The binder covers a patch of peptidyl-tRNA hydrolase from ants (Formicidae) formed by one face of a helix, a neighboring strand and the end of the protein chain. Much of this surface is hydrophobic, with polar and positively charged side chains among the nonpolar ones.

Target sequence: MKCQNKKNGKRRGNNKFKGLNKLLNRKKLKRNSKWEIIYNEQSGKFRFVKKQNKKNVELNEYVFYSVLNTEIVIEFGLAAKTITHGILALHNKLAANQVKNPYIVQWRNSGANIIVLQGYNHRHLKHLEKEAKFTALGRHALYHQRYQNYQMLVLTVFGRKEEIEDIFDGMKRL

Starting minibinder, 66 residues: VSFSDFIDLVKAALEVNLRLAAAGVSPDDKLVPPDDDDPNDPDYLENAKRSMREEGERVLAEKRRQ

Predicted structure:
């Protein structure tokens, strides 16, 4: 009845779906278990960094993430078509860009890694899109033109795995 | 349908579409997996991959005749 408080009084500038808030809380909990807090004396601010350093000799690994809106894309055929369409659209855009093409070439030569994840709904995908803006080499949002409600069907994100993987931490694979 | 099934399907589509692009076929003519096939068919994945590859070969053959 009032179990979720439709008021959304817990909105602190974050996206407002219940499932999304729960997902964000899981990221914070994992961050506490994986992260350390450091203080920057020059800025006077605290910063979260991973407790263990990545290997300095690790190869640059590039990856496509595809996040499917499972609220509305529920049939296998449509899901496969939608995911493929989103990855091809972003891939072709980046491959045609002279500055970004070398990253696509490196991605292809290193195994063409693709990770497909379950997104809760349109708002969840919009939140992930905003998070990817600062760290990804490219992103593409595929919308359903038929419905006129501008629901995002799939979000595709390309970038260096180390820089973007935290956006998707704790998400379930398809 | 498993994660690896989806990845296999996407990689097959990418391979075909990259060959089309190399042959000068417009990027707007992308080949994607069909969405009207029965996904409960045990051969769904192989049928979808075959269909995309066969259509890709047909388009390449047509392009060569031009």
């Amino acid at each position: 009845m009032k179990c979720q408080n439709k008021k959304n009084g817990k909105r602190r500038g974050n996206n407002k779906f219940k499932g999304l808030n729960k997902l964000l809380n899981r990221k914070k909990l994992k961050r506490n278990s994986k992260w350390e807090i450091i203080y920057n004396e020059q800025s006077g601010k605290f910063r979260f960094v991973k407790k263990q350093n990545k290997k300095n000799v690790e190869l640059n690994e590039y990856v496509f993430y595809s996040v499917l809106n499972t609220e509305i894309v529920i049939e296998f055929g449509l899901a496969a078509k939608t995911i493929t369409h989103g990855i091809l659209a972003l891939h072709n855009k980046l491959a045609a860009n002279q500055v970004k093409n070398p990253y696509i070439v490196q991605w292809r030569n290193s195994g063409a890694n693709i990770i497909v994840l379950q997104g809760y709904n349109h708002r969840h995908l919009k939140h992930l899109e905003k998070e990817a803006k600062f760290t990804a080499l490219g992103r593409h949002a595929l919308y359903h033109q038929r419905y006129q409600n501008y629901q995002m069907l799939v979000l595709t994100v390309f970038g260096r795995k180390e820089e973007i993987e935290d956006i998707f931490d704790g998400m379930k694979r398809l | 349908v498993s994660f690896s099934d989806f990845i296999d399907l996407v990689k097959a589509a990418l391979e075909v579409n990259l060959r089309l692009a190399a042959a000068g076929v417009s990027p707007d003519d992308k080949l994607v997996p069909p969405d009207d096939d029965d996904p409960n068919d045990p051969d769904y994945l192989e049928n979808a991959k075959r269909s995309m590859r066969e259509e890709g070969e047909r388009v390449l053959a047509e392009k060569r005749r031009q």

The binder meets the patch with its first helix and the loop that follows. Each round compares a variant with the reference, the best design so far. Mutations are always in the binder, and every residue mentioned from position 68 upward belongs to the target. All structures and effects on binding described here are computed predictions, not laboratory measurements.

## Round 1

What does K30S/D35H/P39M do in the binder's loop?

Result: Predicted binding stays about level, and the reference is kept. H35 gives up aspartate's salt bridge to target K81 but still touches it, along with L78. S30 leaves L88, and M39 trades F76 for E75. New contacts from binder Y44 and L45 may offset the losses.

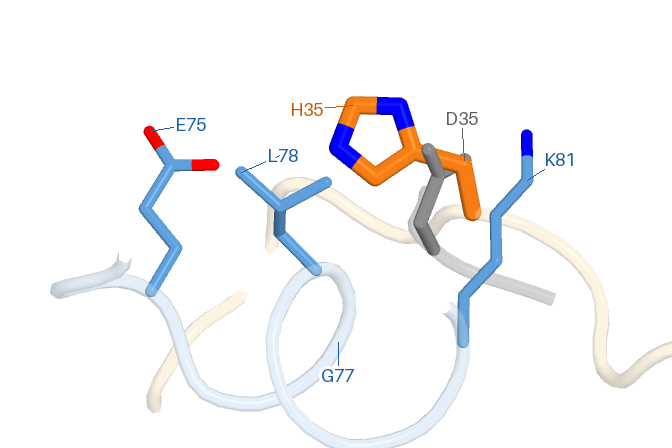
D35H near target E75, G77, L78 and K81, with the old side chain gray, the new one orange and target residues blue. The close-ups each come from a single predicted structure, whose polar contacts are dashed; the text follows the consensus of the predictions, so the two can differ.

## Round 2

How does the first helix respond to K11Y/A13T?

Result: The pair is predicted to diminish binding. K11 in the reference hydrogen-bonds to the backbone of target G111 and rests against A112, while A13 grazes T84. The variant cannot be placed reliably, so loss of that hydrogen bond is only a possible cause.

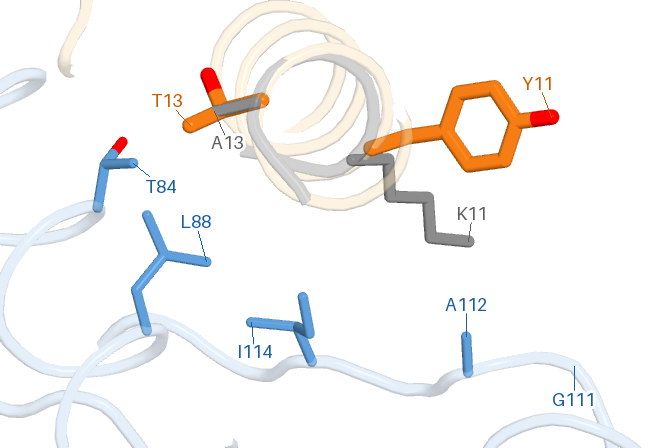
K11Y/A13T overlaid on the reference pose, near target T84, G111 and A112.

## Round 3

What happens when L14R/L18V replaces two leucines of that helix?

Result: Predicted binding is greatly diminished. L14 normally lies against target L88, and L18 just reaches H91 and R108. The variant has no dependable pose, but a charged arginine plausibly suits the nonpolar L88 surface poorly. The shorter valine may contribute too.

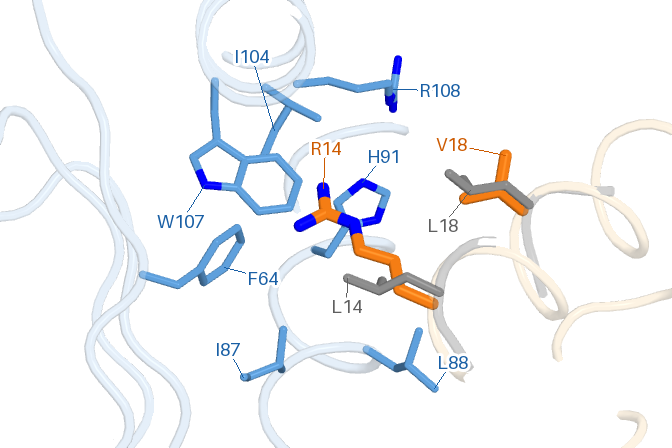
L14R/L18V overlaid on the reference pose, near target I87, L88, H91 and R108.

## Round 4

How does F3D/L14E/K30M compare with the reference?

Result: It is predicted to diminish binding sharply. In the reference, F3 covers target I115 and V116, while L14 and K30 meet L88. The new arrangement is uncertain, but burying two acids against hydrocarbon would strip away their water with little in return.

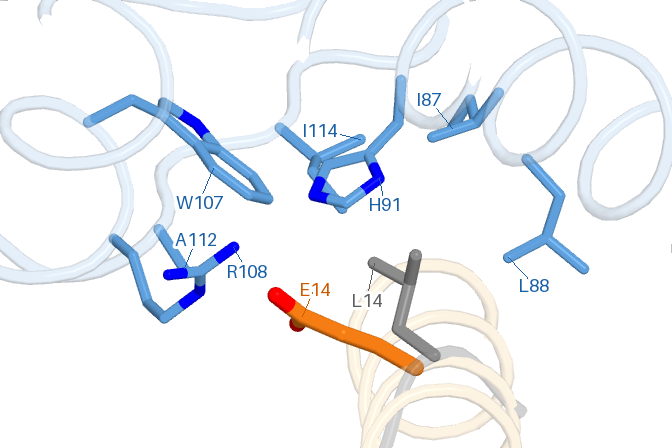
L14E overlaid on the reference pose, near target I87, L88 and I114.

## Round 5

K11R/L18A keeps a positive charge and shortens a leucine. What follows?

Result: The mutations are predicted to diminish binding. Arginine may not reproduce the hydrogen bond from K11 to target G111, and alanine has less reach toward H91 and R108. Without a reliable pose, neither explanation can be confirmed.

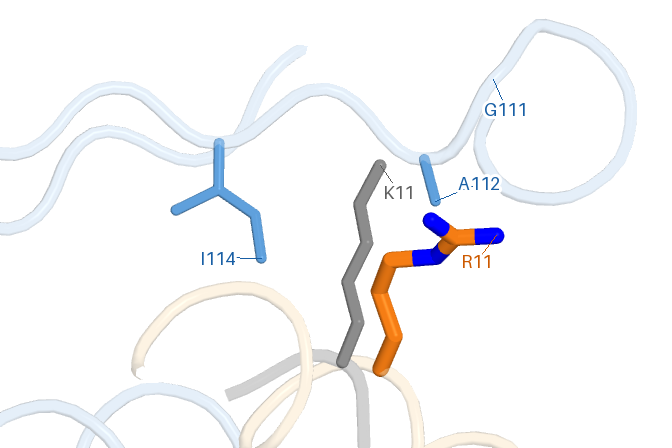
K11R beside target G111, A112 and I114.

## Round 6

D5N/I7E removes one acid from the first helix and adds another. Does it matter?

Result: The pair is predicted to boost binding greatly and is carried into the reference. The contacts do not explain why: position 5 has no steady partner before or after, and E7 lies against target I114 as isoleucine does. The relocated charge might suit this lysine- and arginine-rich target better.

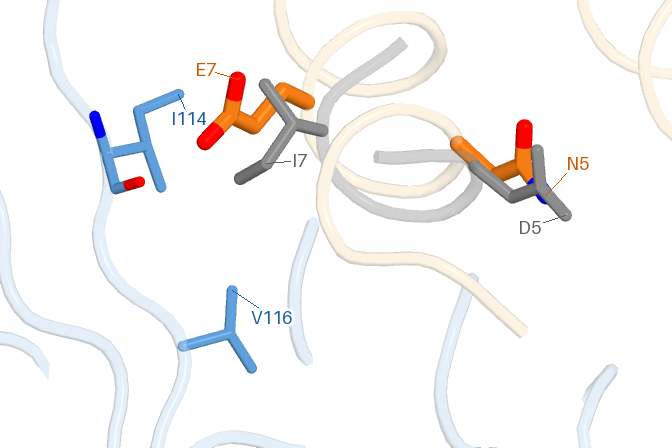
I7E and D5N with target I114 and V116.

## Round 7

What is the effect of F3V/N17H/K30H?

Result: Expected binding is diminished. F3, now against target V116 and L174, gives way to a valine that meets R173 instead. H17 preserves a hydrogen bond to N92 and adds L88, but H30 loses lysine's contact with H85. The losses at positions 3 and 30 seem the likelier causes.

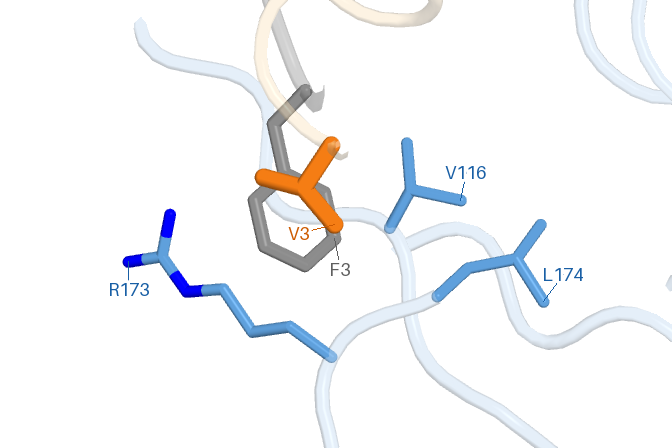
F3V beside target V116, R173 and L174.

## Round 8

How does L18K/Y44F, with a mutation in each binder helix, fare?

Result: It is predicted to diminish binding substantially. L18 sits against target R108, whereas K18 only brushes it, perhaps because the positive charges repel. Without its hydroxyl, the ring at position 44 keeps F76 but exchanges A80 for G77. The whole pose shifts, making the causes hard to separate.

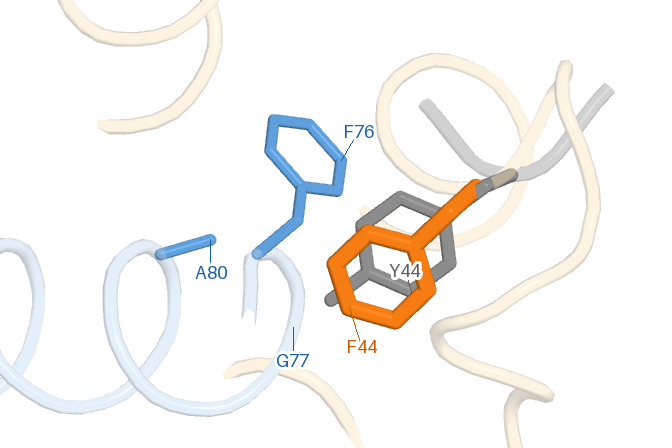
Y44F beside target F76, G77 and A80.

## Round 9

What comes of redistributing aromatic rings with F3W/F6L/P33Y?

Result: This combination is predicted to boost binding, and the variant becomes the reference. Where F3 touches target V116 and L174, the larger W3 spreads across L68, I74, E75, F76, A79 and L174. L6 retains phenylalanine's partners, and Y33 keeps K81 while leaving A80 and T84.

The binder also shifts: E7 gains a hydrogen bond to the backbone of target V116, and K11 loses its bond to G111. Tryptophan's broad cover of nonpolar surface is an attractive explanation, although no mutation is tested alone.

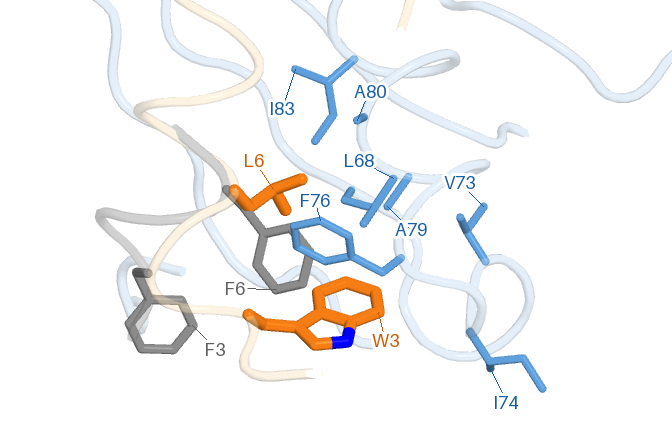
F6L and F3W near target L68, I74, F76, A79 and I83, with the old binder overlaid on the new pose.

## Round 10

Where does L6A/E7W/L18E leave the design?

Result: Predicted binding is severely diminished. No trustworthy pose emerges, but the old contacts suggest reasons. Alanine is too short to replace L6 among target F76, A79, A80, I83 and L174. W7 cannot form the salt bridge that E7 makes with R173, and E18 puts a charge where leucine meets L88, H91 and W107.

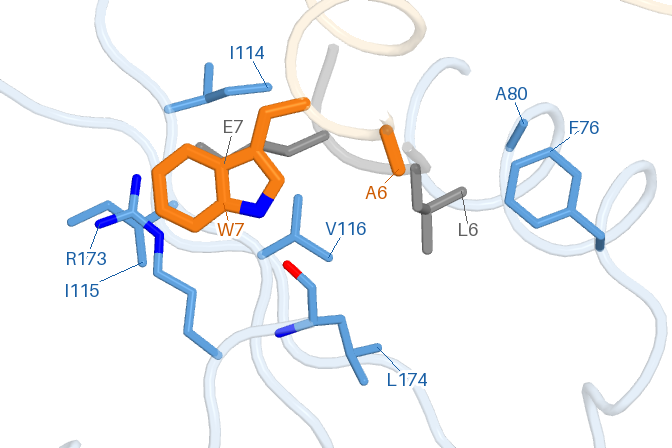
E7W and L6A overlaid on the reference pose, near target F76, V116, R173 and L174.

## Round 11

What does L6D do by itself?

Result: This one mutation is predicted to diminish binding greatly. Leucine nestles among target F76, A79, A80, I83 and L174, while aspartate only skims F76 and L174. A short, charged side chain probably leaves this hydrophobic hollow underfilled and is costly to bury.

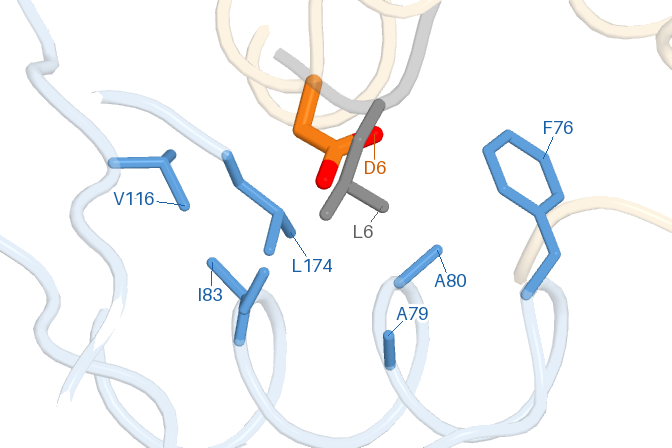
L6D among target F76, A79, A80, I83 and L174.

## Round 12

Does E7L, an exchange of acid for hydrocarbon, make a difference?

Result: Binding is predicted to be essentially unchanged, so E7 stays. Leucine forfeits the salt bridge to target R173 and the hydrogen bond to V116, settling against I114 instead. Nonpolar contact may compensate, or those polar bonds may be worth little in competition with water.

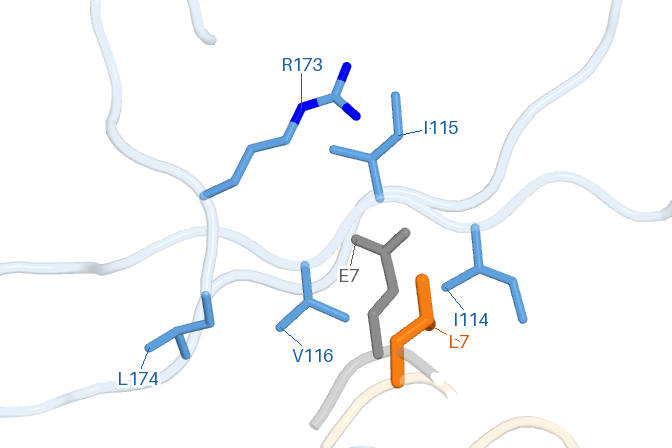
E7L beside target I114, V116 and R173.

## Round 13

How do the larger side chains of L6Y/A13W affect the interface?

Result: They are predicted to diminish binding steeply. Y6 loses leucine's contacts with target A80 and I83, and W13 meets A80 and K81 in place of T84. Binder W3 also parts from L68, I74 and E75, suggesting that the added bulk keeps the helix from seating closely.

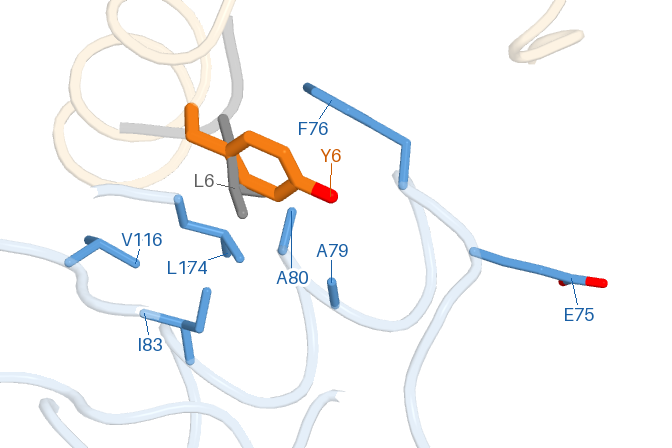
L6Y among target F76, A79, A80, I83 and L174.

## Round 14

And L9F, which swaps one hydrophobic residue for another?

Result: Phenylalanine here is predicted to diminish binding. Both residues touch target F76 and A80. Elsewhere, binder P34 loses A80 while E7 and K11 gain interactions, so the contacts offer no clear explanation. The rigid ring may simply fit less comfortably.

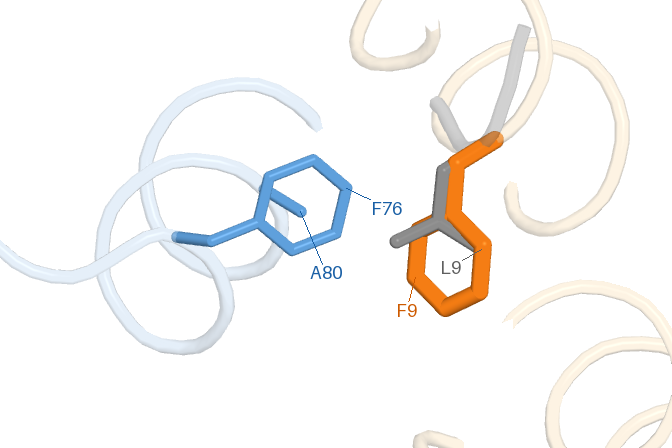
L9F beside target F76 and A80.

## Round 15

What happens when L31N makes a loop position polar?

Result: The mutation is predicted to boost binding and joins the reference. Position 31 moves from target H85 to L88, and binder Y33 picks up H85. Asparagine, smaller and more at ease in water, may let the loop settle better along the target helix.

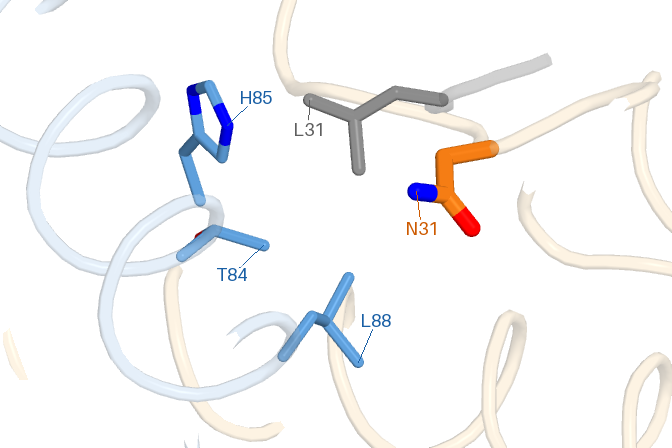
L31N beside target T84, H85 and L88.

## Round 16

E7I/N31L restores two starting residues. How does it compare?

Result: Together they are predicted to diminish binding. I7 still touches target V116 but lacks the hydrogen bond to it and the salt bridge to R173, while L31 hardly reaches L88. Since E7L is about neutral and L31N is favorable alone, the reversal at position 31 could account for much of the loss.

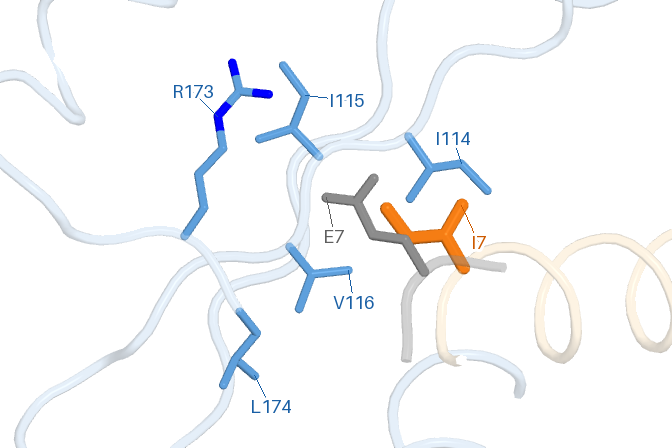
E7I beside target I115, V116 and R173.

## Round 17

What does Y33L change in the loop?

Result: Predicted binding holds roughly steady, and the reference keeps Y33. Leucine maintains contact with target K81 and T84 but not H85, while binder D36 gains a salt bridge to K81. The aromatic ring appears dispensable here.

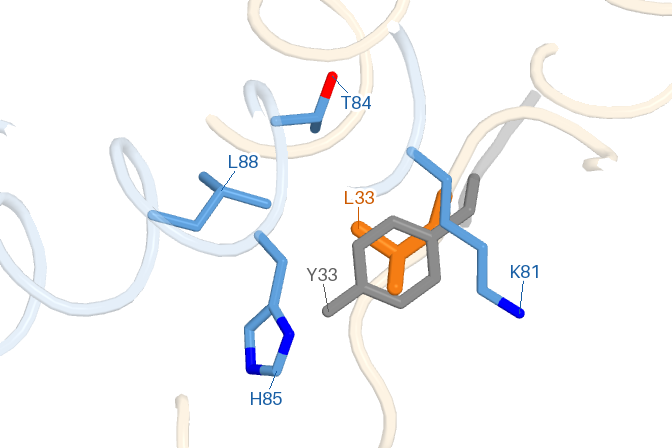
Y33L beside target K81, T84 and H85.

## Round 18

How does a more hydrophobic loop, N31L/D37V, perform?

Result: It is predicted to diminish binding. L31 meets target K81 instead of L88, and binder L45 loses F76, although D35 gains a salt bridge to K81. Position 37 has no stable target contact in either form. This again fits a preference for N31, though V37 could act through the loop's shape.

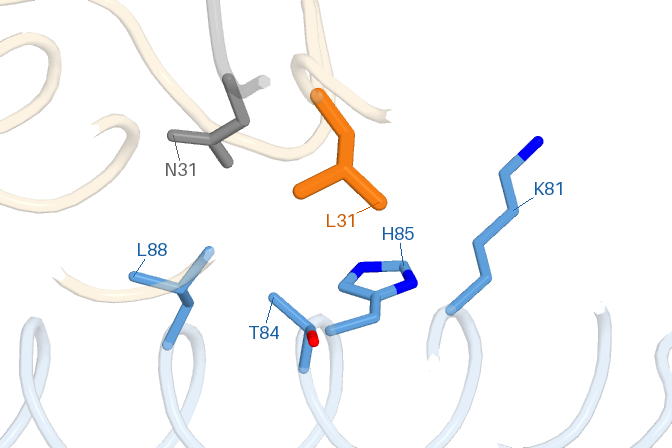
N31L near target K81, T84, H85 and L88.

## Round 19

W3I/L9F removes one aromatic side chain and introduces another. What is the net effect?

Result: Binding is predicted to be greatly diminished. Of tryptophan's wide set of target partners, I3 retains only L174. F9 keeps A80 but not F76, and binder L6 loses A79. L9F is already unfavorable alone, but the larger drop here suggests that W3 matters as well.

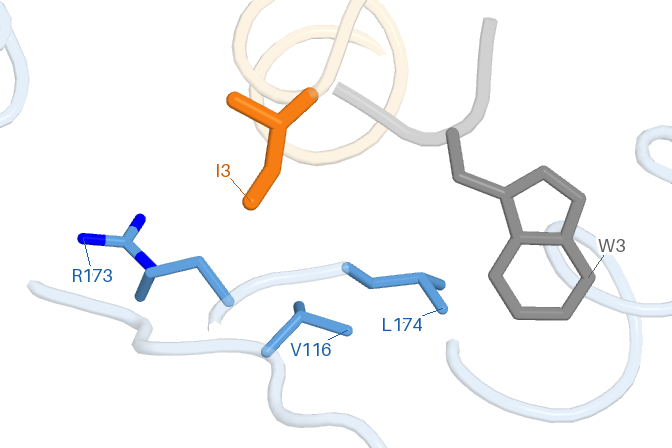
W3I near target V116, R173 and L174, with the old binder overlaid on the new pose.

## What the target favors

The best design overall is the variant from round 15. It carries F3W/D5N/F6L/I7E/L31N/P33Y, which together are predicted to boost binding greatly over the start, and its interface is modelled with confidence.

Final sequence: VSWSNLEDLVKAALEVNLRLAAAGVSPDDKNVYPDDDDPNDPDYLENAKRSMREEGERVLAEKRRQ

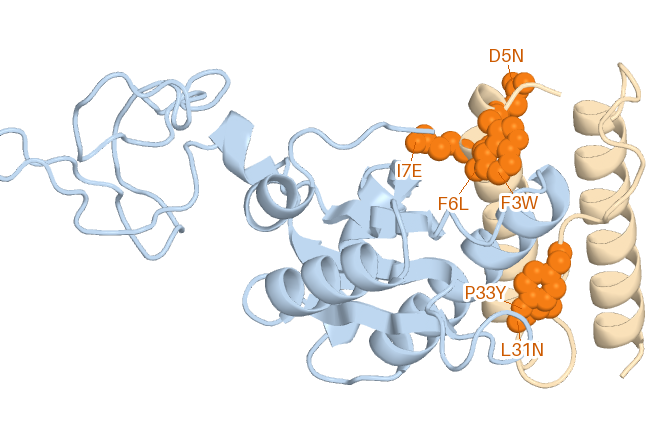
The whole final complex, with the target pale blue, the binder pale orange and side chains that differ from the start as orange spheres.

The predictions favor a first helix with a closely fitted hydrophobic face. A broad aromatic at binder position 3 spans the target surface around L68, I74, F76 and L174, and leucines at 6 and 9 fit beside F76 and A80. V10, L14 and L18 continue that face toward I114, L88 and W107, although V10 is never varied and the other two change only in combinations.

Beside this face, the predictions favor some polar residues: N5 with E7 in the helix, and N31 in the loop. E7 reaches target R173 and the backbone of V116, yet leucine does about as well there, as it does in place of Y33.

The changes to avoid, by these predictions, are charge on the hydrophobic face, most clearly at position 6 and probably at 3, 14 and 18, along with phenylalanine at 9 and leucine at 31. Smaller residues at 3 and added bulk at 6 and 13 also appear only in variants with diminished predicted binding.